# Mutating a nanobody against organic hydroperoxide resistance protein

Target, organic hydroperoxide resistance protein: MKPLYTAEVVAQGGRSGNVKSQDGNLNLQLSVPESMGGDGAAGTNPEQLFAAAYGPCFLGALESVAKKENIDLNNPRIIVKASFNEDGDEFAISAGLNVIDESVEDEVLIQLVKKTHQVCPYSKAIKGNIDVTLTANKLEVEA

Starting nanobody, numbered sequentially along the chain: EVQLVESGGGVVQPGGSLRLSCVASRISVRLRSMAWYRQTPGNQRDWLATIMLELEPVYADSVKGRFTVSRDNAKNTVYLQMNSLRPEDTALYYCRDLKGNYWGQGTLVTVSS

Computed backbone of the complex, before any changes:
Amino acid sequence: MKPLYTAEVVAQGGRSGNVKSQDGNLNLQLSVPESMGGDGAAGTNPEQLFAAAYGPCFLGALESVAKKENIDLNNPRIIVKASFNEDGDEFAISAGLNVIDESVEDEVLIQLVKKTHQVCPYSKAIKGNIDVTLTANKLEVEA
Amino acid sequence: EVQLVESGGGVVQPGGSLRLSCVASRISVRLRSMAWYRQTPGNQRDWLATIMLELEPVYADSVKGRFTVSRDNAKNTVYLQMNSLRPEDTALYYCRDLKGNYWGQGTLVTVSS
């Protein structure tokens, strides 16, 4: 495995702290949501950061898959939901990905998204570990 | 300009079969995802099937198991094999090049006893 790029981020203060990248491009305050016992202060959280990373990675892989099929997409978008869950006496995250592009037939998009989930680096990193619900234009995609 | 010419339409009895052809010029069907649509009077075009490059073809629910899309690169042609035809399959059938958004002029299929 040959690294092409490595990002460095320092996290400090846990879920009520901050994250800062070495290059200054990421500089965010964190806070705990009220639903998890926080005070509702302004800030992001690990679930939002996971969703914000997964979305662009998936869209990039989707564009590559579509290009290999010689299919033009028109401004594809993705809605990523990342959940923090109780799982017995443990915690686990889960994710929902909904890819939206109305310029192609739903069944074509489903096929592209199915392949994209197989090749996306983030999808591969979590495969077999967490529940991922995958949809294309809100239609179910078999993983 | 790209041209797509459909042929193979005709009159057939219910339960019968037809094979439609879509001959392309100025593009290579080997390099294009191609689709079939049909249209009845007063309605919009209905998508039927798409033949993809590396991925498996996809079909509308209304035709799964009855229609099969294929290509012959040597003849620069895409086919729609239609089996177990029903009266509701009566329509003008079009092929489409997805990349360039080009359409043929259509071939008429009539399913009647």

All structures and binding effects here were computed, not measured.

Design 1. The binder's Arg32, which grazed the target's Asn70, went to Gly, and Val58, which lay against the target's Glu107, Val108 and Gln111, went to Thr. Next to the starting design, the first incumbent, this variant was predicted to bind far worse. No reliable pose emerged. Glycine may have loosened CDR1, or threonine's hydroxyl may have suited a nonpolar contact poorly.

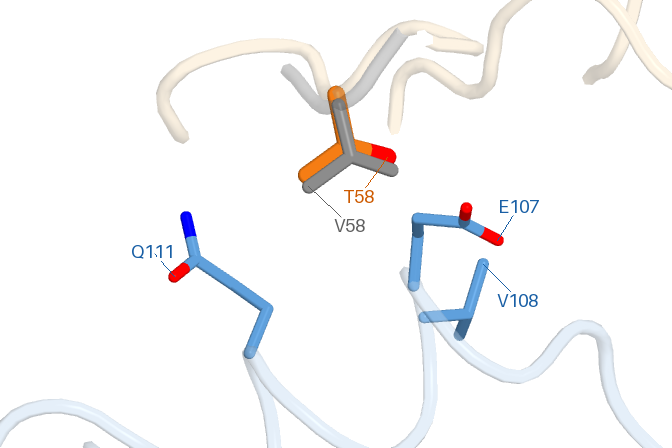
Val58 to Thr, overlaid on the earlier pose by the target's Glu107, Val108 and Gln111, with the old side chain gray, the new orange and target residues blue. Dashes in these pictures mark polar contacts in a single prediction; the discussion ignores those that don't recur across predictions.

Design 2. Ser33 to Tyr came with Lys99 to Arg. The serine had hydrogen-bonded to the target's Glu69 backbone and touched Ile71; the lysine had hydrogen-bonded to the target's Asn70 and formed a salt bridge with Asp72. The modelled interaction was much weaker than the incumbent's. The binder could not be placed with confidence. Since arginine kept the charge, crowding by tyrosine was the likelier, though unproven, cause.

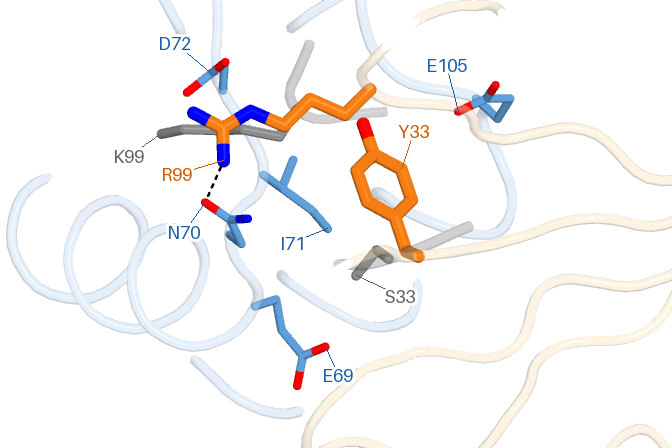
Ser33 to Tyr and Lys99 to Arg, near the target's Glu69, Asn70, Ile71 and Asp72.

Design 3. Leu31 went to His and Glu54 to Leu. Their backbones had hydrogen-bonded to the target's Asn70 and Glu69, respectively, with Glu54's charge close to that of Glu69. Predicted affinity was higher than the incumbent's, and both mutations were carried forward. Both backbone bonds survived. Removing the repulsion between two carboxylates probably helped, although His31 may have contributed.

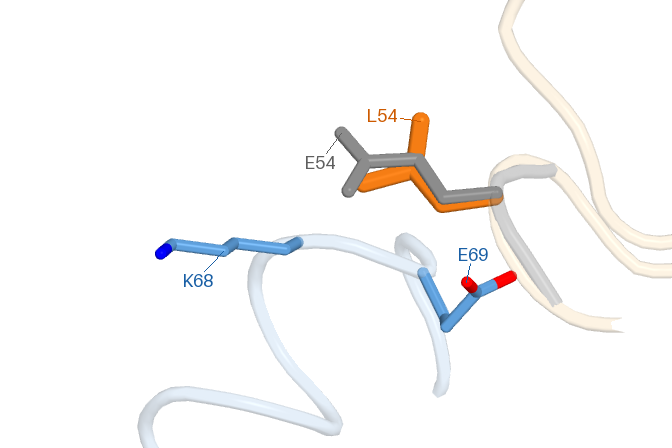
Glu54 to Leu, beside the target's Lys68 and Glu69.

Design 4. Leu55 to Met was paired with Val58 to Asn. Leu55 had rested on the target's Glu69, Gln111, Leu112 and Lys115, its backbone bonded to Glu69, and Val58 on the neighboring patch around Val108. In the prediction, this binder badly underperformed the incumbent. Asn58 lost the target's Val108, and both Met55 and the binder's Met52 lost Leu112. New contacts with the target's Ile71 apparently could not repay that lost hydrophobic packing.

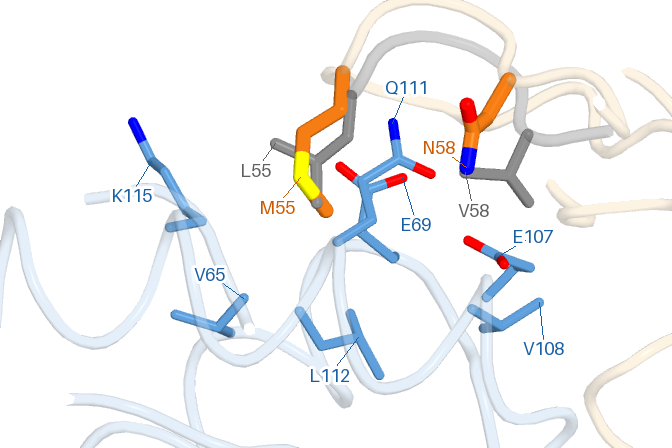
Leu55 to Met and Val58 to Asn, with the target's Glu69, Val108, Gln111 and Leu112.

Design 5. Leu55, which reached the target's Leu112, went to Asn, and Pro57, which brushed the target's Gln111, went to Ala. The computed effect on binding was strongly unfavorable. There was no dependable pose. A short polar amide probably replaced leucine's packing poorly, and losing proline may have made CDR2 more flexible.

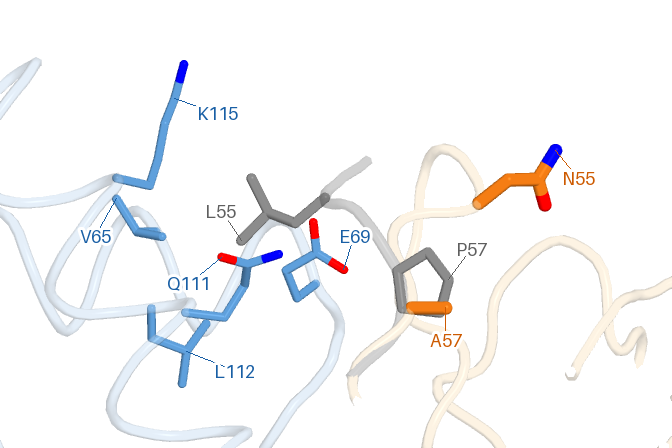
Leu55 to Asn, overlaid on the earlier pose near the target's Glu69, Gln111, Leu112 and Lys115.

Design 6. Leu55 to Met and Val58 to Pro altered the residues covering the target's Leu112 and Val108. Predicted binding strength was far lower than for the incumbent. Yet both new residues kept their predecessors' partners, and the binder's Leu54 gained packing against the target's Lys68 and Glu69. The contacts did not explain the loss.

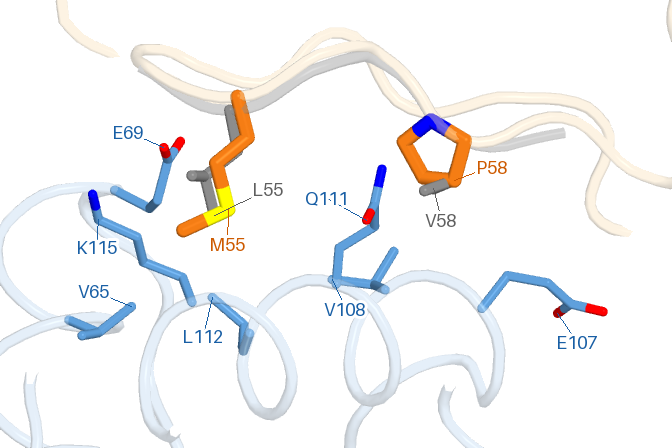
Leu55 to Met and Val58 to Pro, with the target's Glu107, Val108, Gln111 and Leu112.

Design 7. Lys99, the partner of the target's Asn70 and Asp72, went to Ala, and Gly100, which had no lasting target contact, went to Asp. Next to the incumbent, the variant was predicted to bind much worse. Ala99 still touched Asn70, but the hydrogen bond and salt bridge were gone, and the binder's Leu55 lost the target's Leu112. Asp100 found no partner. Making CDR3 more negative near the target's Asp72 was plausibly costly.

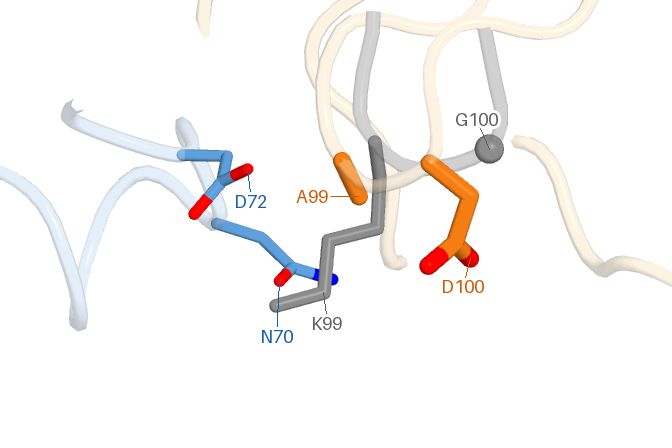
Lys99 to Ala and Gly100 to Asp, near the target's Asn70 and Asp72.

Design 8. Arg32 went to Met and Tyr59 to Phe; they had only skimmed the target's Asn70 and Glu107, respectively. The modelled interaction roughly matched that of the incumbent, which was retained. Both contacts stayed marginal, suggesting that neither arginine's charge nor tyrosine's hydroxyl had contributed much.

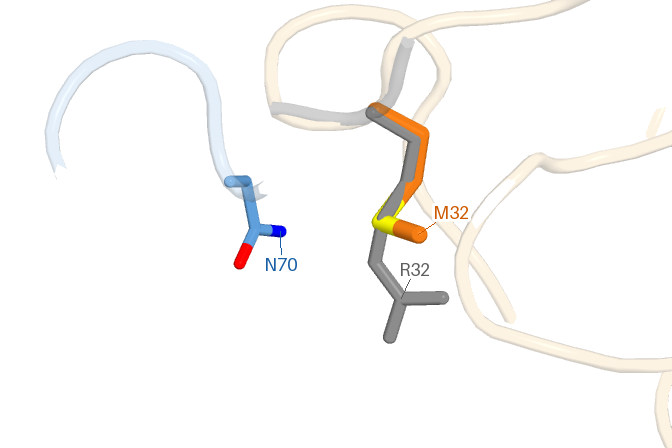
Arg32 to Met, beside the target's Asn70.

Design 9. Leu55 to Tyr and Lys99 to Met replaced a residue lying against the target's Leu112 and the one paired with its Asp72. Computed affinity fell far below the incumbent's. No convincing complex formed in the model. Methionine could not make a salt bridge, and tyrosine may have fitted leucine's site badly; either could have sufficed.

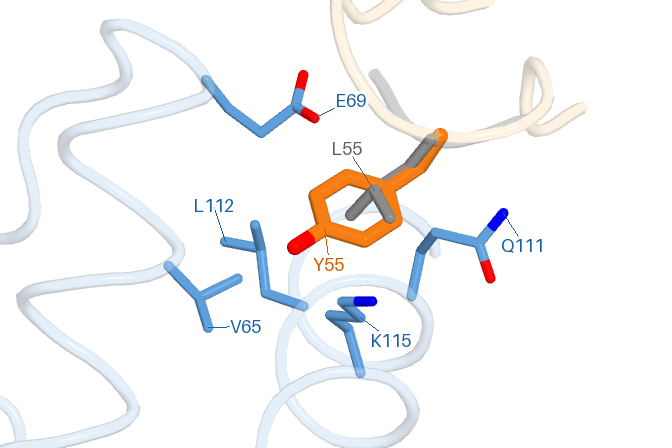
Leu55 to Tyr, overlaid on the earlier pose near the target's Glu69, Gln111, Leu112 and Lys115.

Design 10. Leu53 and Leu54 both went to Phe. Each had made a backbone hydrogen bond to the target's Glu69, and Leu53 had also leaned on it. This binder was predicted to underperform the incumbent by a wide margin. Its placement was uncertain. Two adjacent rings may have distorted the stretch of CDR2 backbone that held Glu69.

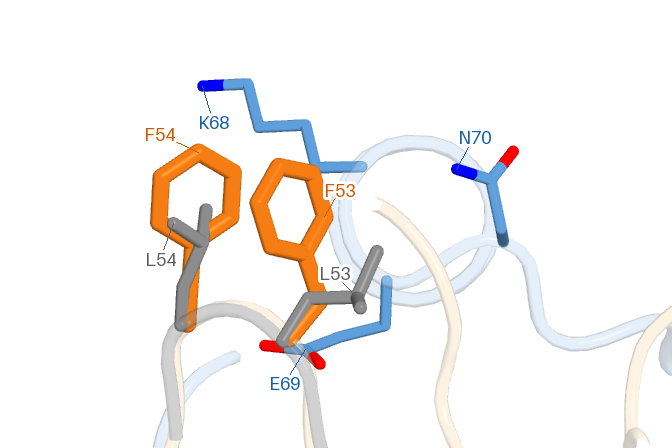
Leu53 to Phe and Leu54 to Phe, near the target's Lys68, Glu69 and Asn70.

Design 11. Thr50, which touched the target's Val108, went to Val, and Leu55, seated among the target's Glu69, Gln111, Leu112 and Lys115, went to His. The predicted effect on binding was sharply unfavorable. No trustworthy pose was found. Valine nearly preserved threonine's shape, so the polar ring at position 55 was the stronger suspect.

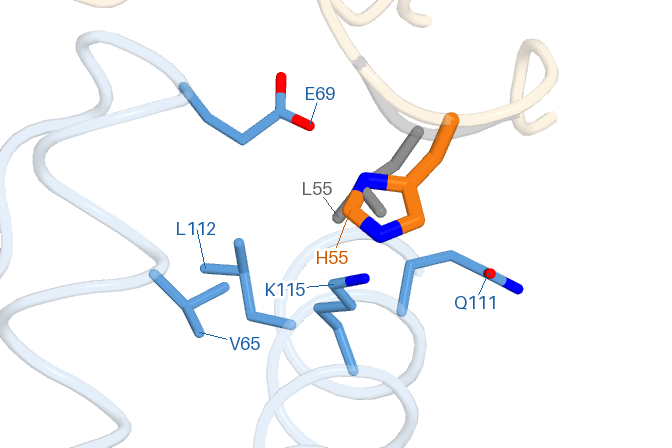
Leu55 to His, among the target's Glu69, Gln111, Leu112 and Lys115.

Design 12. Arg32, at the fringe of the target's Asn70, went to Gln, and Leu98, without a steady target contact, went to Ile. Modelled binding strength was higher than for the incumbent, and both mutations were kept. Gln32 hydrogen-bonded to Asn70, while Ile98 made no persistent contact. The new bond was the likely gain, consistent with methionine, which did not form it, changing little in design 8.

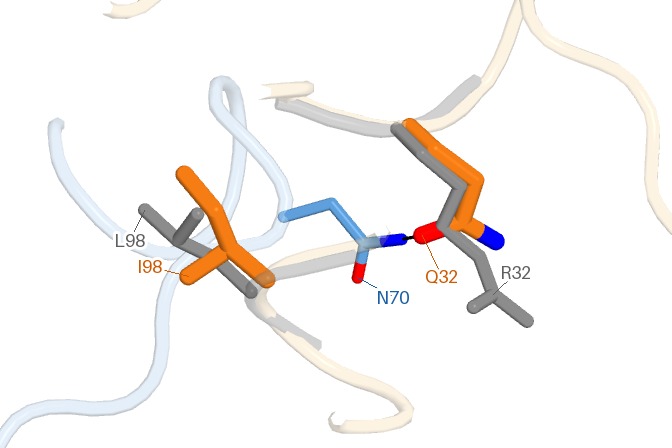
Arg32 to Gln and Leu98 to Ile, with the target's Asn70.

Design 13. Leu54 to Ile accompanied Val58 to Leu. Leu54 by then touched the target's Lys68 besides bonding to Glu69, and Val58 still met the target's Glu107, Val108 and Gln111. The variant was predicted to bind far worse than the incumbent. It had no well-defined pose. Both mutations preserved hydrophobicity, so shape probably mattered: isoleucine branches closer to the backbone, and leucine reaches further than valine.

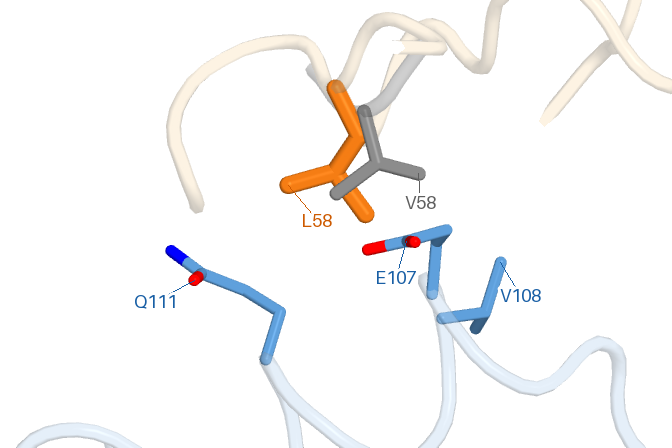
Val58 to Leu, against the target's Glu107, Val108 and Gln111.

Design 14. Ser33, which engaged the target's Glu69 backbone and Ile71, went to Leu, and Val58, on the target's Val108 patch, went to Thr. The computed interaction was much weaker than the incumbent's. The binder took a different pose, with Leu33 on the target's Val108 and Gln111, and Thr58 on its Lys115 and Gln118. Losing serine's hydrogen bond and adding bulk may have dislodged it, though Thr58 had also featured in design 1.

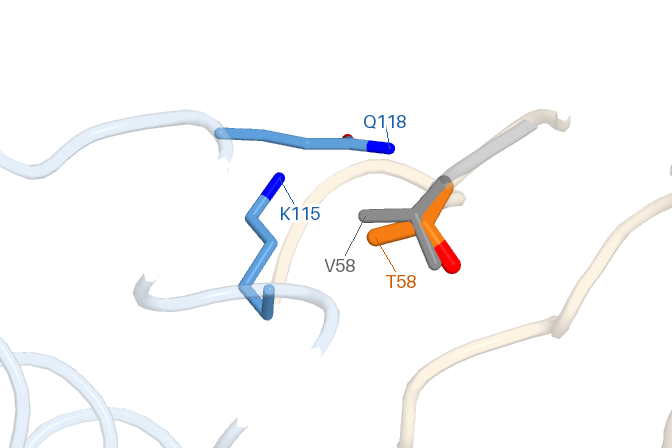
Val58 to Thr, with the old binder overlaid on the new pose by the target's Lys115 and Gln118.

Design 15. Met52, which lay against the target's Glu69, Gln111 and Leu112, went to Phe, and Gly100, with no stable target contact, went to Tyr. Predicted affinity rose above the incumbent's, and both mutations were adopted. Phe52 gave up Leu112 but added the target's Ile71 and Val108, and the binder's Leu54 gained packing on Glu69. The ring probably filled the space between the target's loop and helices better. Tyr100 made no steady contact, though an indirect contribution remained possible.

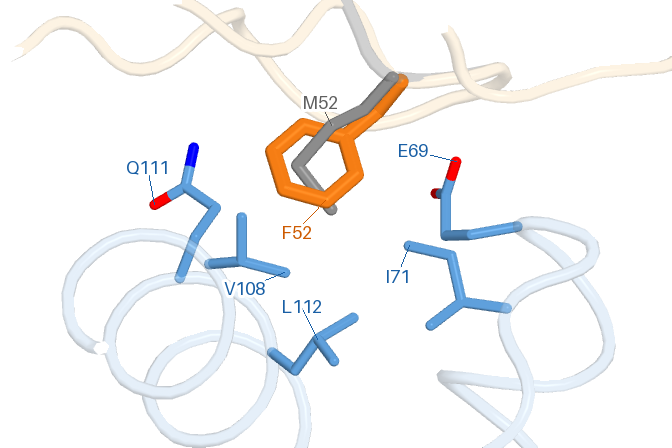
Met52 to Phe, among the target's Glu69, Ile71, Val108, Gln111 and Leu112.

Design 16. Ser33, hydrogen-bonded to the target's Glu69 backbone, went to Lys, and Tyr59, in glancing contact with the target's Glu107, went to Glu. In the model, this binder greatly underperformed the incumbent. No pose was credible. Lysine, like tyrosine and leucine before it, may have been too large for serine's site, and Glu59 may have repelled Glu107.

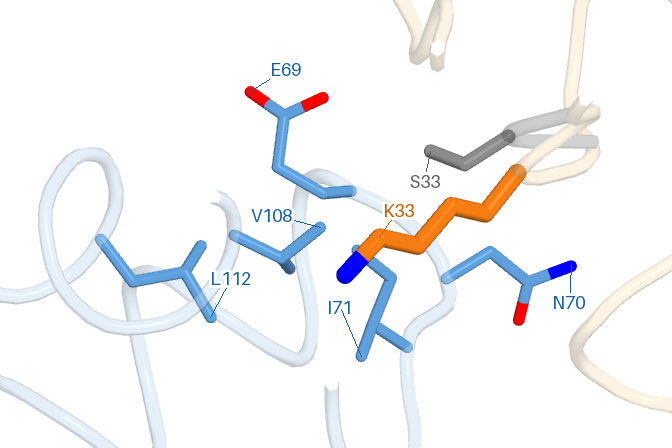
Ser33 to Lys, overlaid on the earlier pose near the target's Glu69, Asn70 and Ile71.

Design 17. Phe52 went to Ile and Leu54 to Glu. Phe52 had spanned the target's Glu69, Ile71, Val108 and Gln111, while Leu54 had rested on its Lys68 and Glu69. The computed effect on binding was strongly unfavorable. Ile52 lost Ile71 and Val108, and Glu54 kept the backbone bond but traded packing for a like charge beside Glu69. Both losses probably counted, despite a regained hydrogen bond from the binder's Lys99 to the target's Asn70.

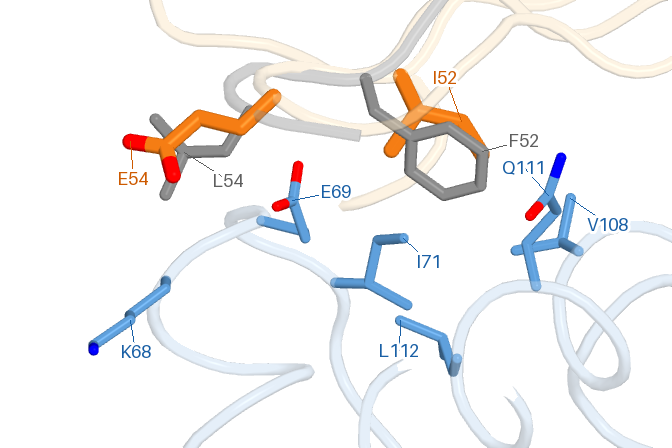
Phe52 to Ile and Leu54 to Glu, with the target's Lys68, Glu69, Ile71 and Val108.

Design 15 was the best overall, with a confidently modelled interface and far better predicted binding than the start. It carried Leu31 to His, Arg32 to Gln, Met52 to Phe, Glu54 to Leu, Leu98 to Ile and Gly100 to Tyr.

Final sequence: EVQLVESGGGVVQPGGSLRLSCVASRISVRHQSMAWYRQTPGNQRDWLATIFLLLEPVYADSVKGRFTVSRDNAKNTVYLQMNSLRPEDTALYYCRDIKYNYWGQGTLVTVSS

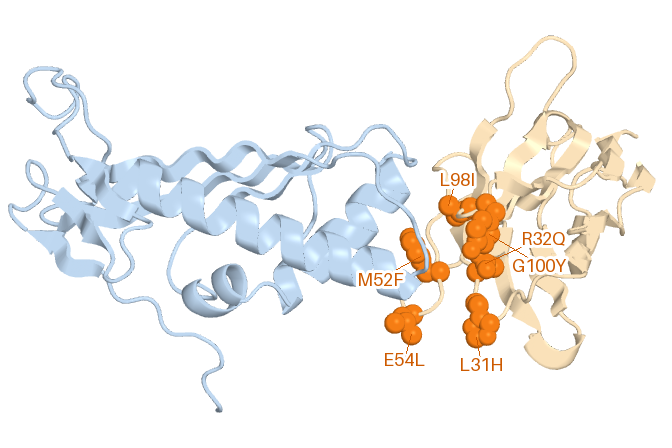
The final complex, with the target pale blue, the binder pale orange and side chains differing from the start as orange spheres.

Because mutations came in pairs, preferences at single positions remained inferences. The predictions favored a CDR2 that held the target's Glu69 through the backbone of residues 53 to 55 and covered the nearby helical surface with well-fitted nonpolar side chains: Phe52 reaching the target's Ile71 and Val108, Leu55 on Leu112, and Val58 on Val108. Along the target's loop, they favored a hydrogen-bonding Gln32 for Asn70, a small polar Ser33 beside Glu69 and Ile71, and a positive Lys99 for Asp72. The binder's unchanged Tyr37 and Trp47 supported the interface at the target's Glu105 and Glu107.

The predictions argued against a negative charge at binder position 54, bulk at 33, aromatic rings at both 53 and 54, and replacing Lys99. Every design that altered Leu55 or Val58 fared far worse, even with similar side chains, so the models favored leaving both in place.